The target is a SCAN box domain-containing protein from snakes of the group Colubroidea. Its binding site ran from a proline-rich N-terminal loop along a helix with exposed hydrophobic side chains to an arginine-rich patch.

Target sequence: FCPPIHPPVDVNALLKDIEEYNRQRFRSDALPLGKRPWQTLFQLGEAAQRWLRPQDRTKGQIVDVVILEQFLHVLPLEMQAWVRSRKPSTSQEAAQLAEVYLEQQVSLLILPNARNVVVPLTTSTGQGRRDLQWAVVVPLTTSTGKVPIPVGPYKPF

Starting binder: SLEEELERLERLINKIENEMQYYYRELIRLNKEWNRMVKEGASKKEIKKVQRIIDRYARRLKNLFPRVHKLDEEEERVEEELEEEEDN

Structure prediction before any mutation:
Amino acid sequence: FCPPIHPPVDVNALLKDIEEYNRQRFRSDALPLGKRPWQTLFQLGEAAQRWLRPQDRTKGQIVDVVILEQFLHVLPLEMQAWVRSRKPSTSQEAAQLAEVYLEQQVSLLILPNARNVVVPLTTSTGQGRRDLQWAVVVPLTTSTGKVPIPVGPYKPF
Amino acid sequence: SLEEELERLERLINKIENEMQYYYRELIRLNKEWNRMVKEGASKKEIKKVQRIIDRYARRLKNLFPRVHKLDEEEERVEEELEEEEDN
Repeated sequence: FCPPIHPPVDVNALLKDIEEYNRQRFRSDALPLGKRPWQTLFQLGEAAQRWLRPQDRTKGQIVDVVILEQFLHVLPLEMQAWVRSRKPSTSQEAAQLAEVYLEQQVSLLILPNARNVVVPLTTSTGQGRRDLQWAVVVPLTTSTGKVPIPVGPYKPF
Repeated sequence: SLEEELERLERLINKIENEMQYYYRELIRLNKEWNRMVKEGASKKEIKKVQRIIDRYARRLKNLFPRVHKLDEEEERVEEELEEEEDN
């Protein structure tokens, strides 16, 4: 039995897990406990180097890593968890994933048994502005059956 | 003592973090080599040798995560207990 040549185990996912571990170390409130200030500084430096990898990244890429961290942090918790599980590498990728998450929520609201569902999720013909039309459809019946809840990324329902 | 336990945990965590960093660097290097060998048409036998090493190192790295997370949690508990003693 000779298995076929295949790509390795998802090495990129593992490498992202290492970076996430080092980010969590850098941000940890527990990192400075029981340490003198110079030890804390040293450990912060090690974690930052392993997280941000300045020898492997341009200045713009390092800035993007910081933007990505803050972008994920401000997302509503359910959306944040979903986006993090897809392990985005850039802030733009994370934003695209967040938009996919929102489109999935709109698709559920467009199902036949959802009230006030009329607008199709996408148009077939273009990169036009029709996607914006679906974004205003909110199921008024999710909790109270009344007046529209503002559609926003951090206040579903 | 709590200080001795904290020092022991810190040594273990540092050892594991260094081991994780070693496999991290090796996996980057080996993955680049694997891609180059496939692109250049290296023999199936040689490609499989590199692939087996990659799989071994990836497995070792995956096994280190739960160990370091457990030690991080234990370190936090010891630090909290030490902080409570100092407040008393």

The binder laid two helices across this site. In each step, substitutions were made in the parent sequence, meaning the best design up to that point. All structures and effects on binding came from a model's predictions, and none was measured.

## Step 1: Positions 51, 58 and 62

In silico, the affinity of the Q51->V, A58->L, K62->R variant fell far below the parent's. The model could not place it reliably, leaving no new contacts to inspect. In the parent's second helix, Q51 hydrogen-bonded to the backbone of target H6, A58 grazed target V9 and L14, and K62 rested on L14. Valine cannot make that hydrogen bond and leucine may have crowded the interface, but neither effect was isolated.

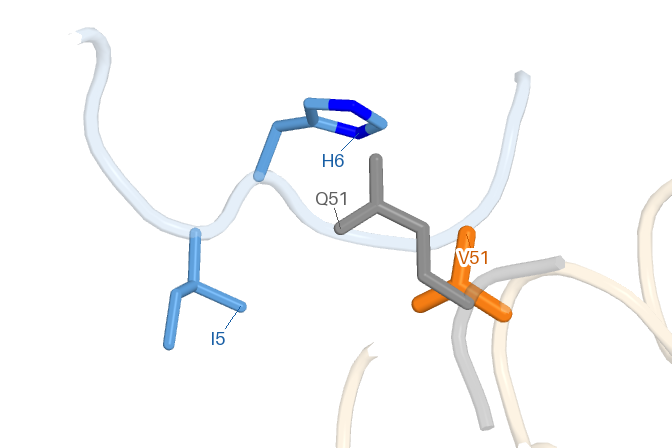
Q51->V beside target I5 and H6, with the old side chain in gray, the new one in orange and target residues in blue. The close-ups each come from a single predicted structure, whose polar contacts are dashed; the text follows the consensus of the predictions, so the two can differ.

## Step 2: Positions 13, 68 and 75

Following I13->V, V68->A and E75->F, the target was predicted to be bound less well than by the parent. Binder position 13 stayed marginal, and A68 still touched target Y21. The clearest change was at 75, where a salt bridge to target R25 gave way to phenylalanine lying against target P32. Binder E79 also left target L33. The new hydrophobic contact apparently did not make up for the combined losses.

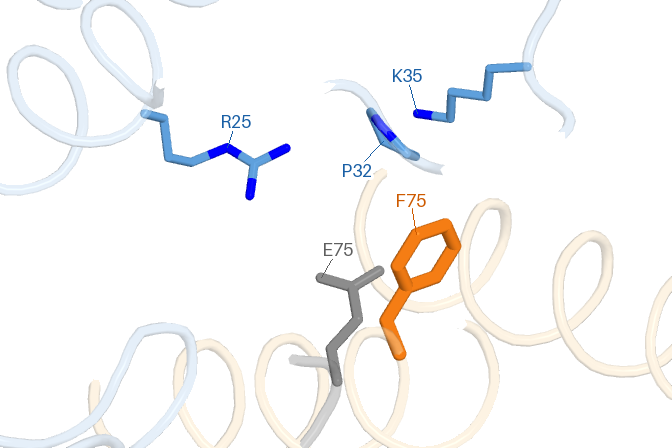
E75->F with target R25, P32 and K35.

## Step 3: Positions 17, 65 and 76

The computed verdict on E17->D, F65->Y and E76->A was detrimental. Binder E17 had hydrogen-bonded to target Y21 and paired with target R25 and R50, whereas the shorter aspartate reached only R50. Y65 kept target I18 but traded D17 for Y21, and A76 lost an already faint contact. Binder E75 also lost its salt bridge to R25, so a thinner polar network may have contributed.

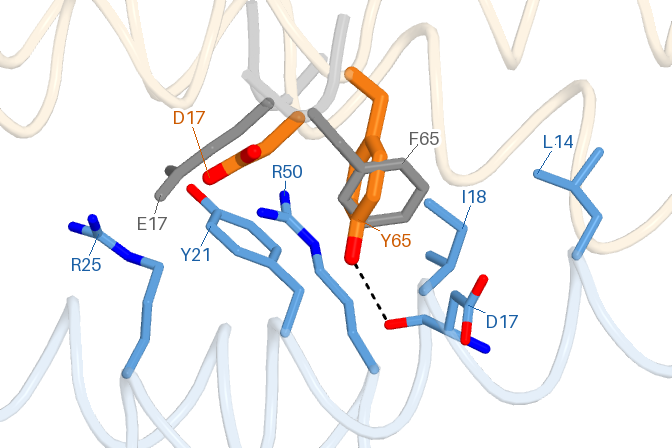
E17->D and F65->Y with target L14, D17, I18, Y21, R25 and R50.

## Step 4: Positions 27 and 44

The binder bearing L27->A and K44->L was expected to stick to the target less well than the parent. Binder L44 settled against target I5, which lysine had only brushed. A27 gave up leucine's light contact with target V11 and L15 and just grazed L14. These small changes did not explain the decline.

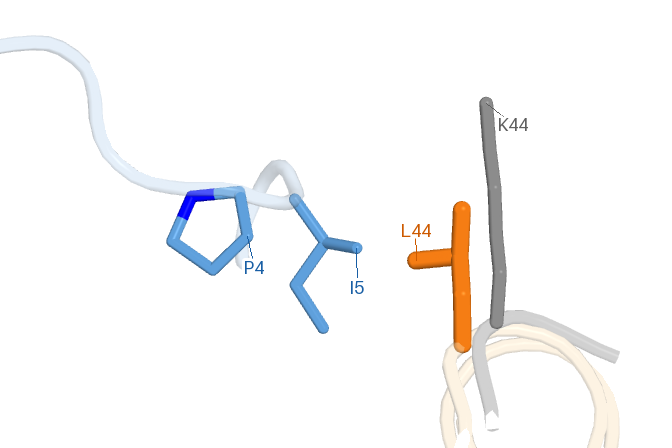
K44->L near target P4 and I5, with the old binder laid onto the new pose.

## Step 5: Positions 24, 69 and 75

In silico, the Y24->R, H69->K, E75->R variant's affinity improved over the parent's. Binder R24 covered target L15 and I18 as tyrosine had, and hydrogen-bonded to the backbone of target R50 in place of the old bond to R53. Arginine can do both because it has a long aliphatic stem and a polar tip. K69 took over histidine's contact with target Y21, and binder N31 gained a hydrogen bond to target N12.

Charge alone would have argued against this variant: R24 sat near target R53, and R75 replaced a salt bridge to target R25 with a like-charge approach. No single substitution could be credited, and all three were carried forward in the new parent sequence.

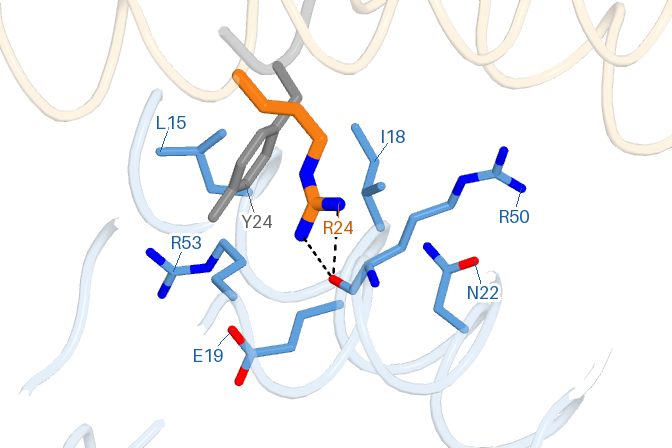
Y24->R among target L15, I18, E19, N22, R50 and R53.

## Step 6: Positions 44, 61 and 75

Following K44->Q, L61->F and R75->S, predicted binding was far weaker than the parent's. No dependable model of the complex emerged. In the parent, K44 hydrogen-bonded to the backbone of target F1, L61 nestled against target L14 and I18, and R75 lay near target R25. A rigid ring at 61 may have fitted that hydrophobic patch poorly, though the other substitutions could also have been responsible.

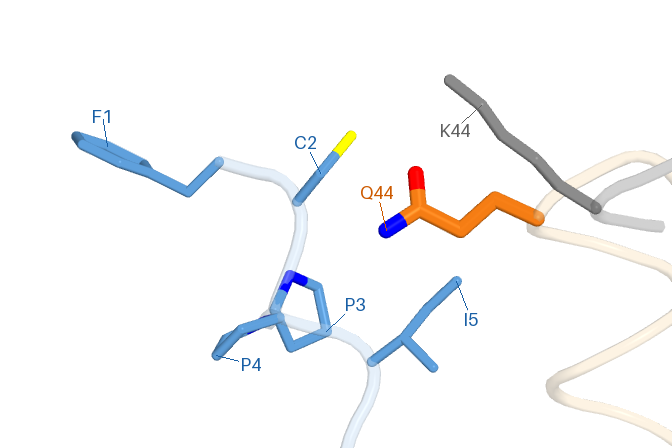
K44->Q beside target F1, C2, P3, P4 and I5.

## Step 7: Positions 17 and 72

The computed verdict on E17->Y and D72->I was inconsequential, and the parent was kept. Binder Y17 still lay against target R50 but could not form a salt bridge. I72 replaced aspartate's hydrogen bond to target Y21 and salt bridge to R25 with nonpolar contact to the same residues. Packing may have roughly offset the lost polar interactions in this pose.

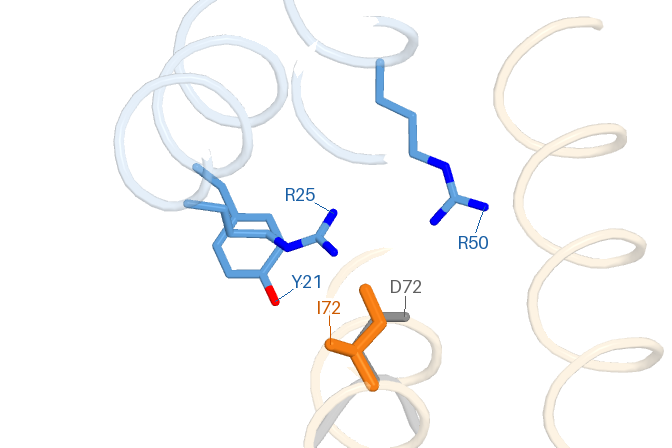
D72->I with target Y21, R25 and R50, the old binder laid onto the new pose.

## Step 8: Positions 31 and 44

The binder bearing N31->D and K44->R was expected to stick about as well as the parent, which stayed in place. Binder D31 lost the hydrogen bond to target N12 and only skimmed P8. R44 moved its backbone hydrogen bond from target F1 to P3 and leaned on C2. The target's N-terminal loop seemed able to accommodate either long, basic side chain.

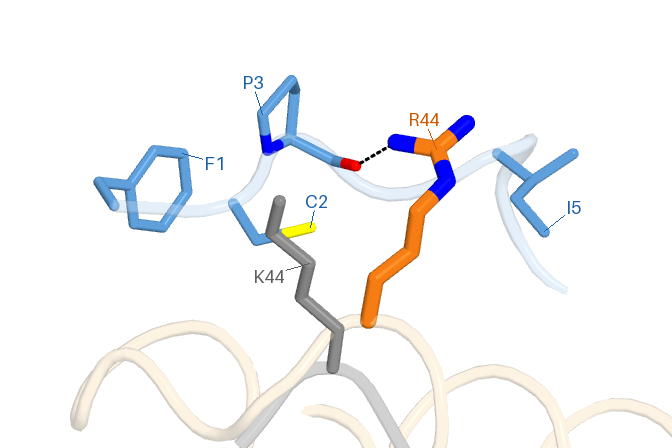
K44->R with target F1, C2, P3 and I5.

## Step 9: Positions 24, 65 and 75

In silico, the R24->V, F65->N, R75->H variant's affinity was on par with the parent's, and it was not adopted. Binder V24 still covered target L15 and I18, without the backbone hydrogen bond or the charge near R53. N65 kept only target I18, and H75 made no lasting contact. Meanwhile, binder E17 and N18 regained hydrogen bonds to target Y21 and R50, respectively. Those bonds and the relief of like-charge contacts may have balanced the losses.

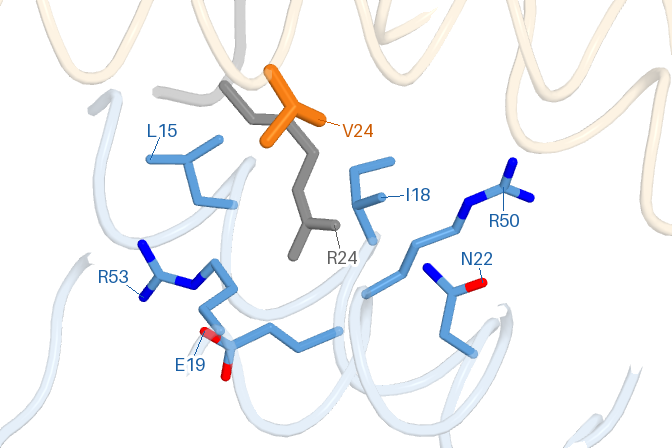
R24->V among target L15, I18, E19, N22, R50 and R53.

## Step 10: Positions 61 and 83

Following L61->M and E83->Y, the target was predicted to be bound better than by the parent. Binder M61 kept leucine's partners, target L14 and I18, with a more flexible side chain. E83 had touched target L33, whereas Y83 spread over the G34, K35 and R36 loop, where a flat ring could suit the glycine and the long basic side chains.

The pose also shifted, bringing binder I28 onto target L15 and N31 onto V11, while R24 left I18 and lost its backbone hydrogen bond. The gain could have come from either substitution or from the shift. Both substitutions passed into the new parent sequence.

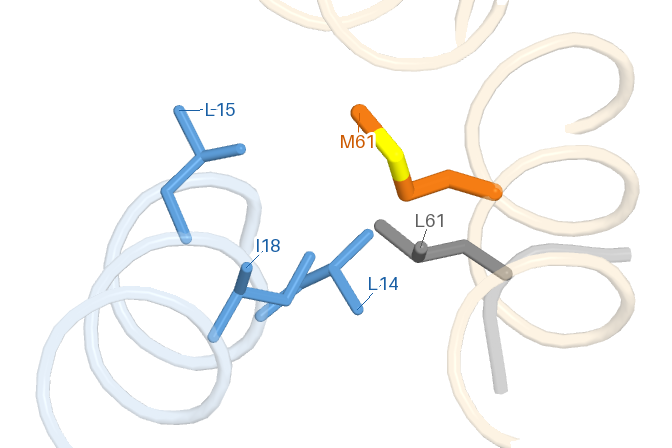
L61->M with target L14, L15 and I18.

## Step 11: Positions 31, 72 and 83

The computed verdict on N31->D, D72->L and Y83->A was detrimental. Binder D31 stayed on target V11. In this parent, D72 hydrogen-bonded to target Y21 and paired with R50 as well as R25, whereas leucine merely rested on Y21 and R25. A83 lost the target loop altogether, and binder E76 and E79 let go of target Q43 and Q39. The losses at either 72 or 83 could have accounted for the decline.

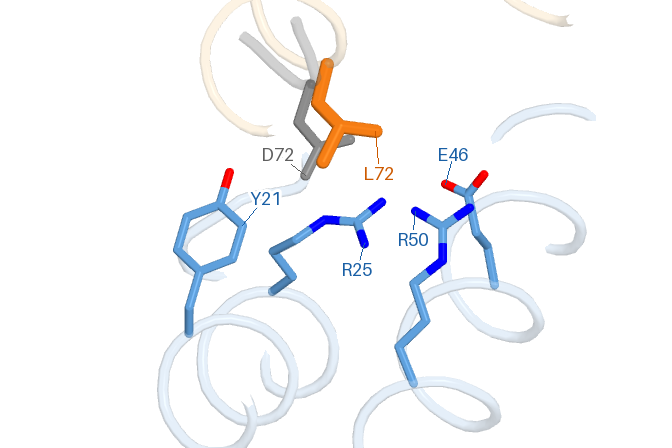
D72->L with target Y21, R25, E46 and R50.

## Step 12: Positions 31, 55 and 72

The binder bearing N31->D, D55->R and D72->L was expected to stick less well than the parent. Binder D31 again touched target V11, and L72 again gave up the polar network. R55 lost aspartate's hydrogen bond to the backbone of target V9, only brushing P8 and V9.

With Y83 retained, this added to the suspicion on position 72, without isolating it. Isoleucine there had been tolerated in step 7, perhaps because D72 was not yet paired with target R50.

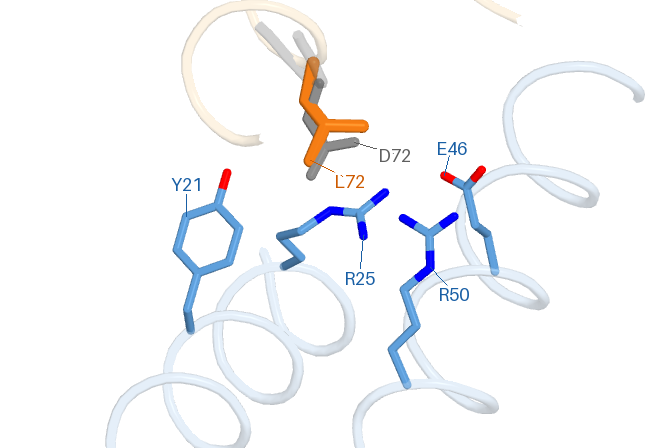
D72->L beside target Y21, R25, E46 and R50.

## Step 13: Positions 21 and 44

In silico, the Q21->E, K44->R variant's affinity declined sharply relative to the parent's. Binder E21 lost a faint contact with target Q55. R44 kept target I5 and added C2 and P3, including a backbone hydrogen bond. Farther away, salt bridges broke between binder D72 and target R50, and between binder R75 and target E46. Since K44->R had been tolerated in step 8, Q21->E was the likelier cause, although the parent differed and the local contacts did not explain so large a drop.

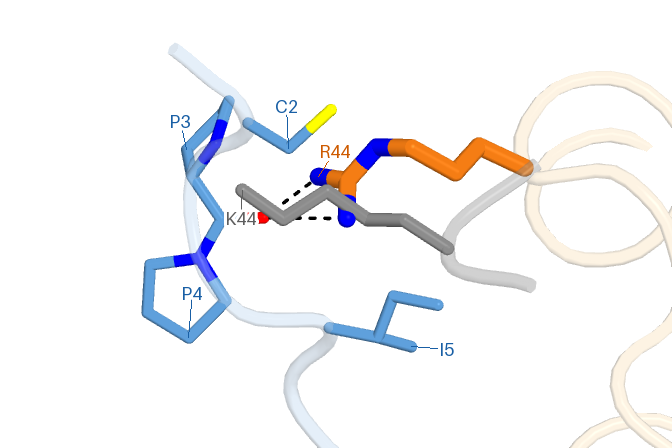
K44->R with target C2, P3, P4 and I5.

## Step 14: Positions 68 and 80

Following V68->F and E80->L, predicted binding was weaker than the parent's. Binder V68 had only grazed target R50, while F68 pressed on both Y21 and R50. L80 reached target L33 instead of skimming G34. Binder E76 gained a salt bridge to target R25, but D72 lost its own to R50. The ring may have intruded on that polar cluster.

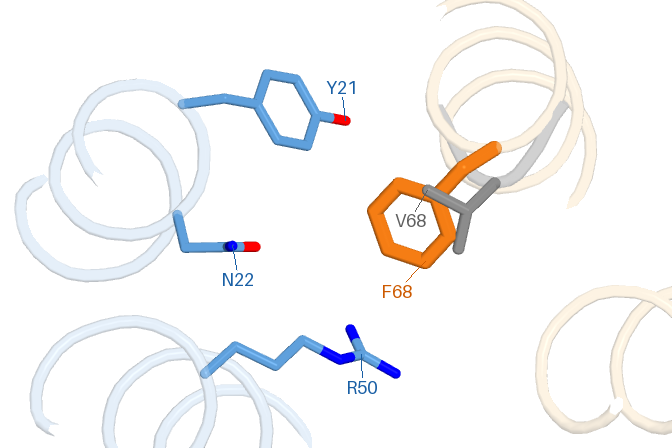
V68->F with target Y21, N22 and R50.

## Step 15: Positions 27 and 65

The computed verdict on L27->Y and F65->L was strongly detrimental. Binder Y27 stayed on target V11, and L65 kept target D17 and I18 but lost Y21. The pose moved, pulling binder I28 off target L15 and N31 off V11. Asparagine at 65 had been tolerated in step 9, so losing the ring was not a sufficient explanation. The bulkier Y27 may have pushed the helices apart.

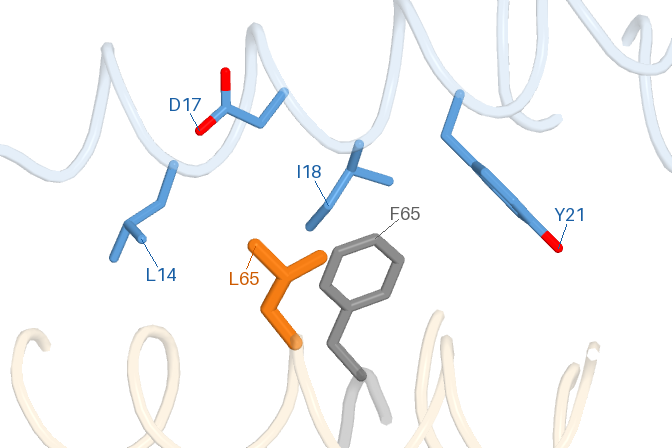
F65->L with target L14, D17, I18 and Y21.

## What this target wants

The best design was the one from step 10, carrying Y24->R, L61->M, H69->K, E75->R and E83->Y. It was predicted to bind far better than the start, with a confidently modelled interface.

Final binder: SLEEELERLERLINKIENEMQYYRRELIRLNKEWNRMVKEGASKKEIKKVQRIIDRYARRMKNLFPRVKKLDEERERVEEELYEEEDN

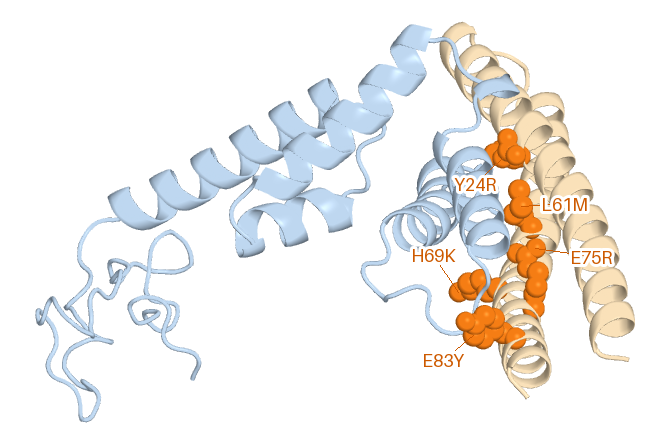
The final complex, with the target in pale blue, the binder in pale orange and side chains that differ from the start as orange spheres.

The predictions favored hydrophobic cover for target V11, L14, L15 and I18, supplied by binder M20, L27, I28, M61, F65 and the stem of R24. Along the target's N-terminal loop, they favored keeping W34 and I54 against the prolines, with polar Q51 and D55 bonding to exposed backbone. At the arginine patch, the best model used acidic binder residues: E17 for target R50, and D72 for Y21, R25 and R50. Binder R75 paired with target E46, and aromatic Y83 covered the target's G34 to R36 loop.

Most substitutions were tested in groups, so the cautions are tentative. The predictions disfavored variants with extra bulk at binder positions 27, 58 or 68, a ring at 61, or an acid at 21. They also disfavored those that removed the backbone hydrogen bonds at 51 or 55, or the carboxylate at 72 once it bridged both target arginines.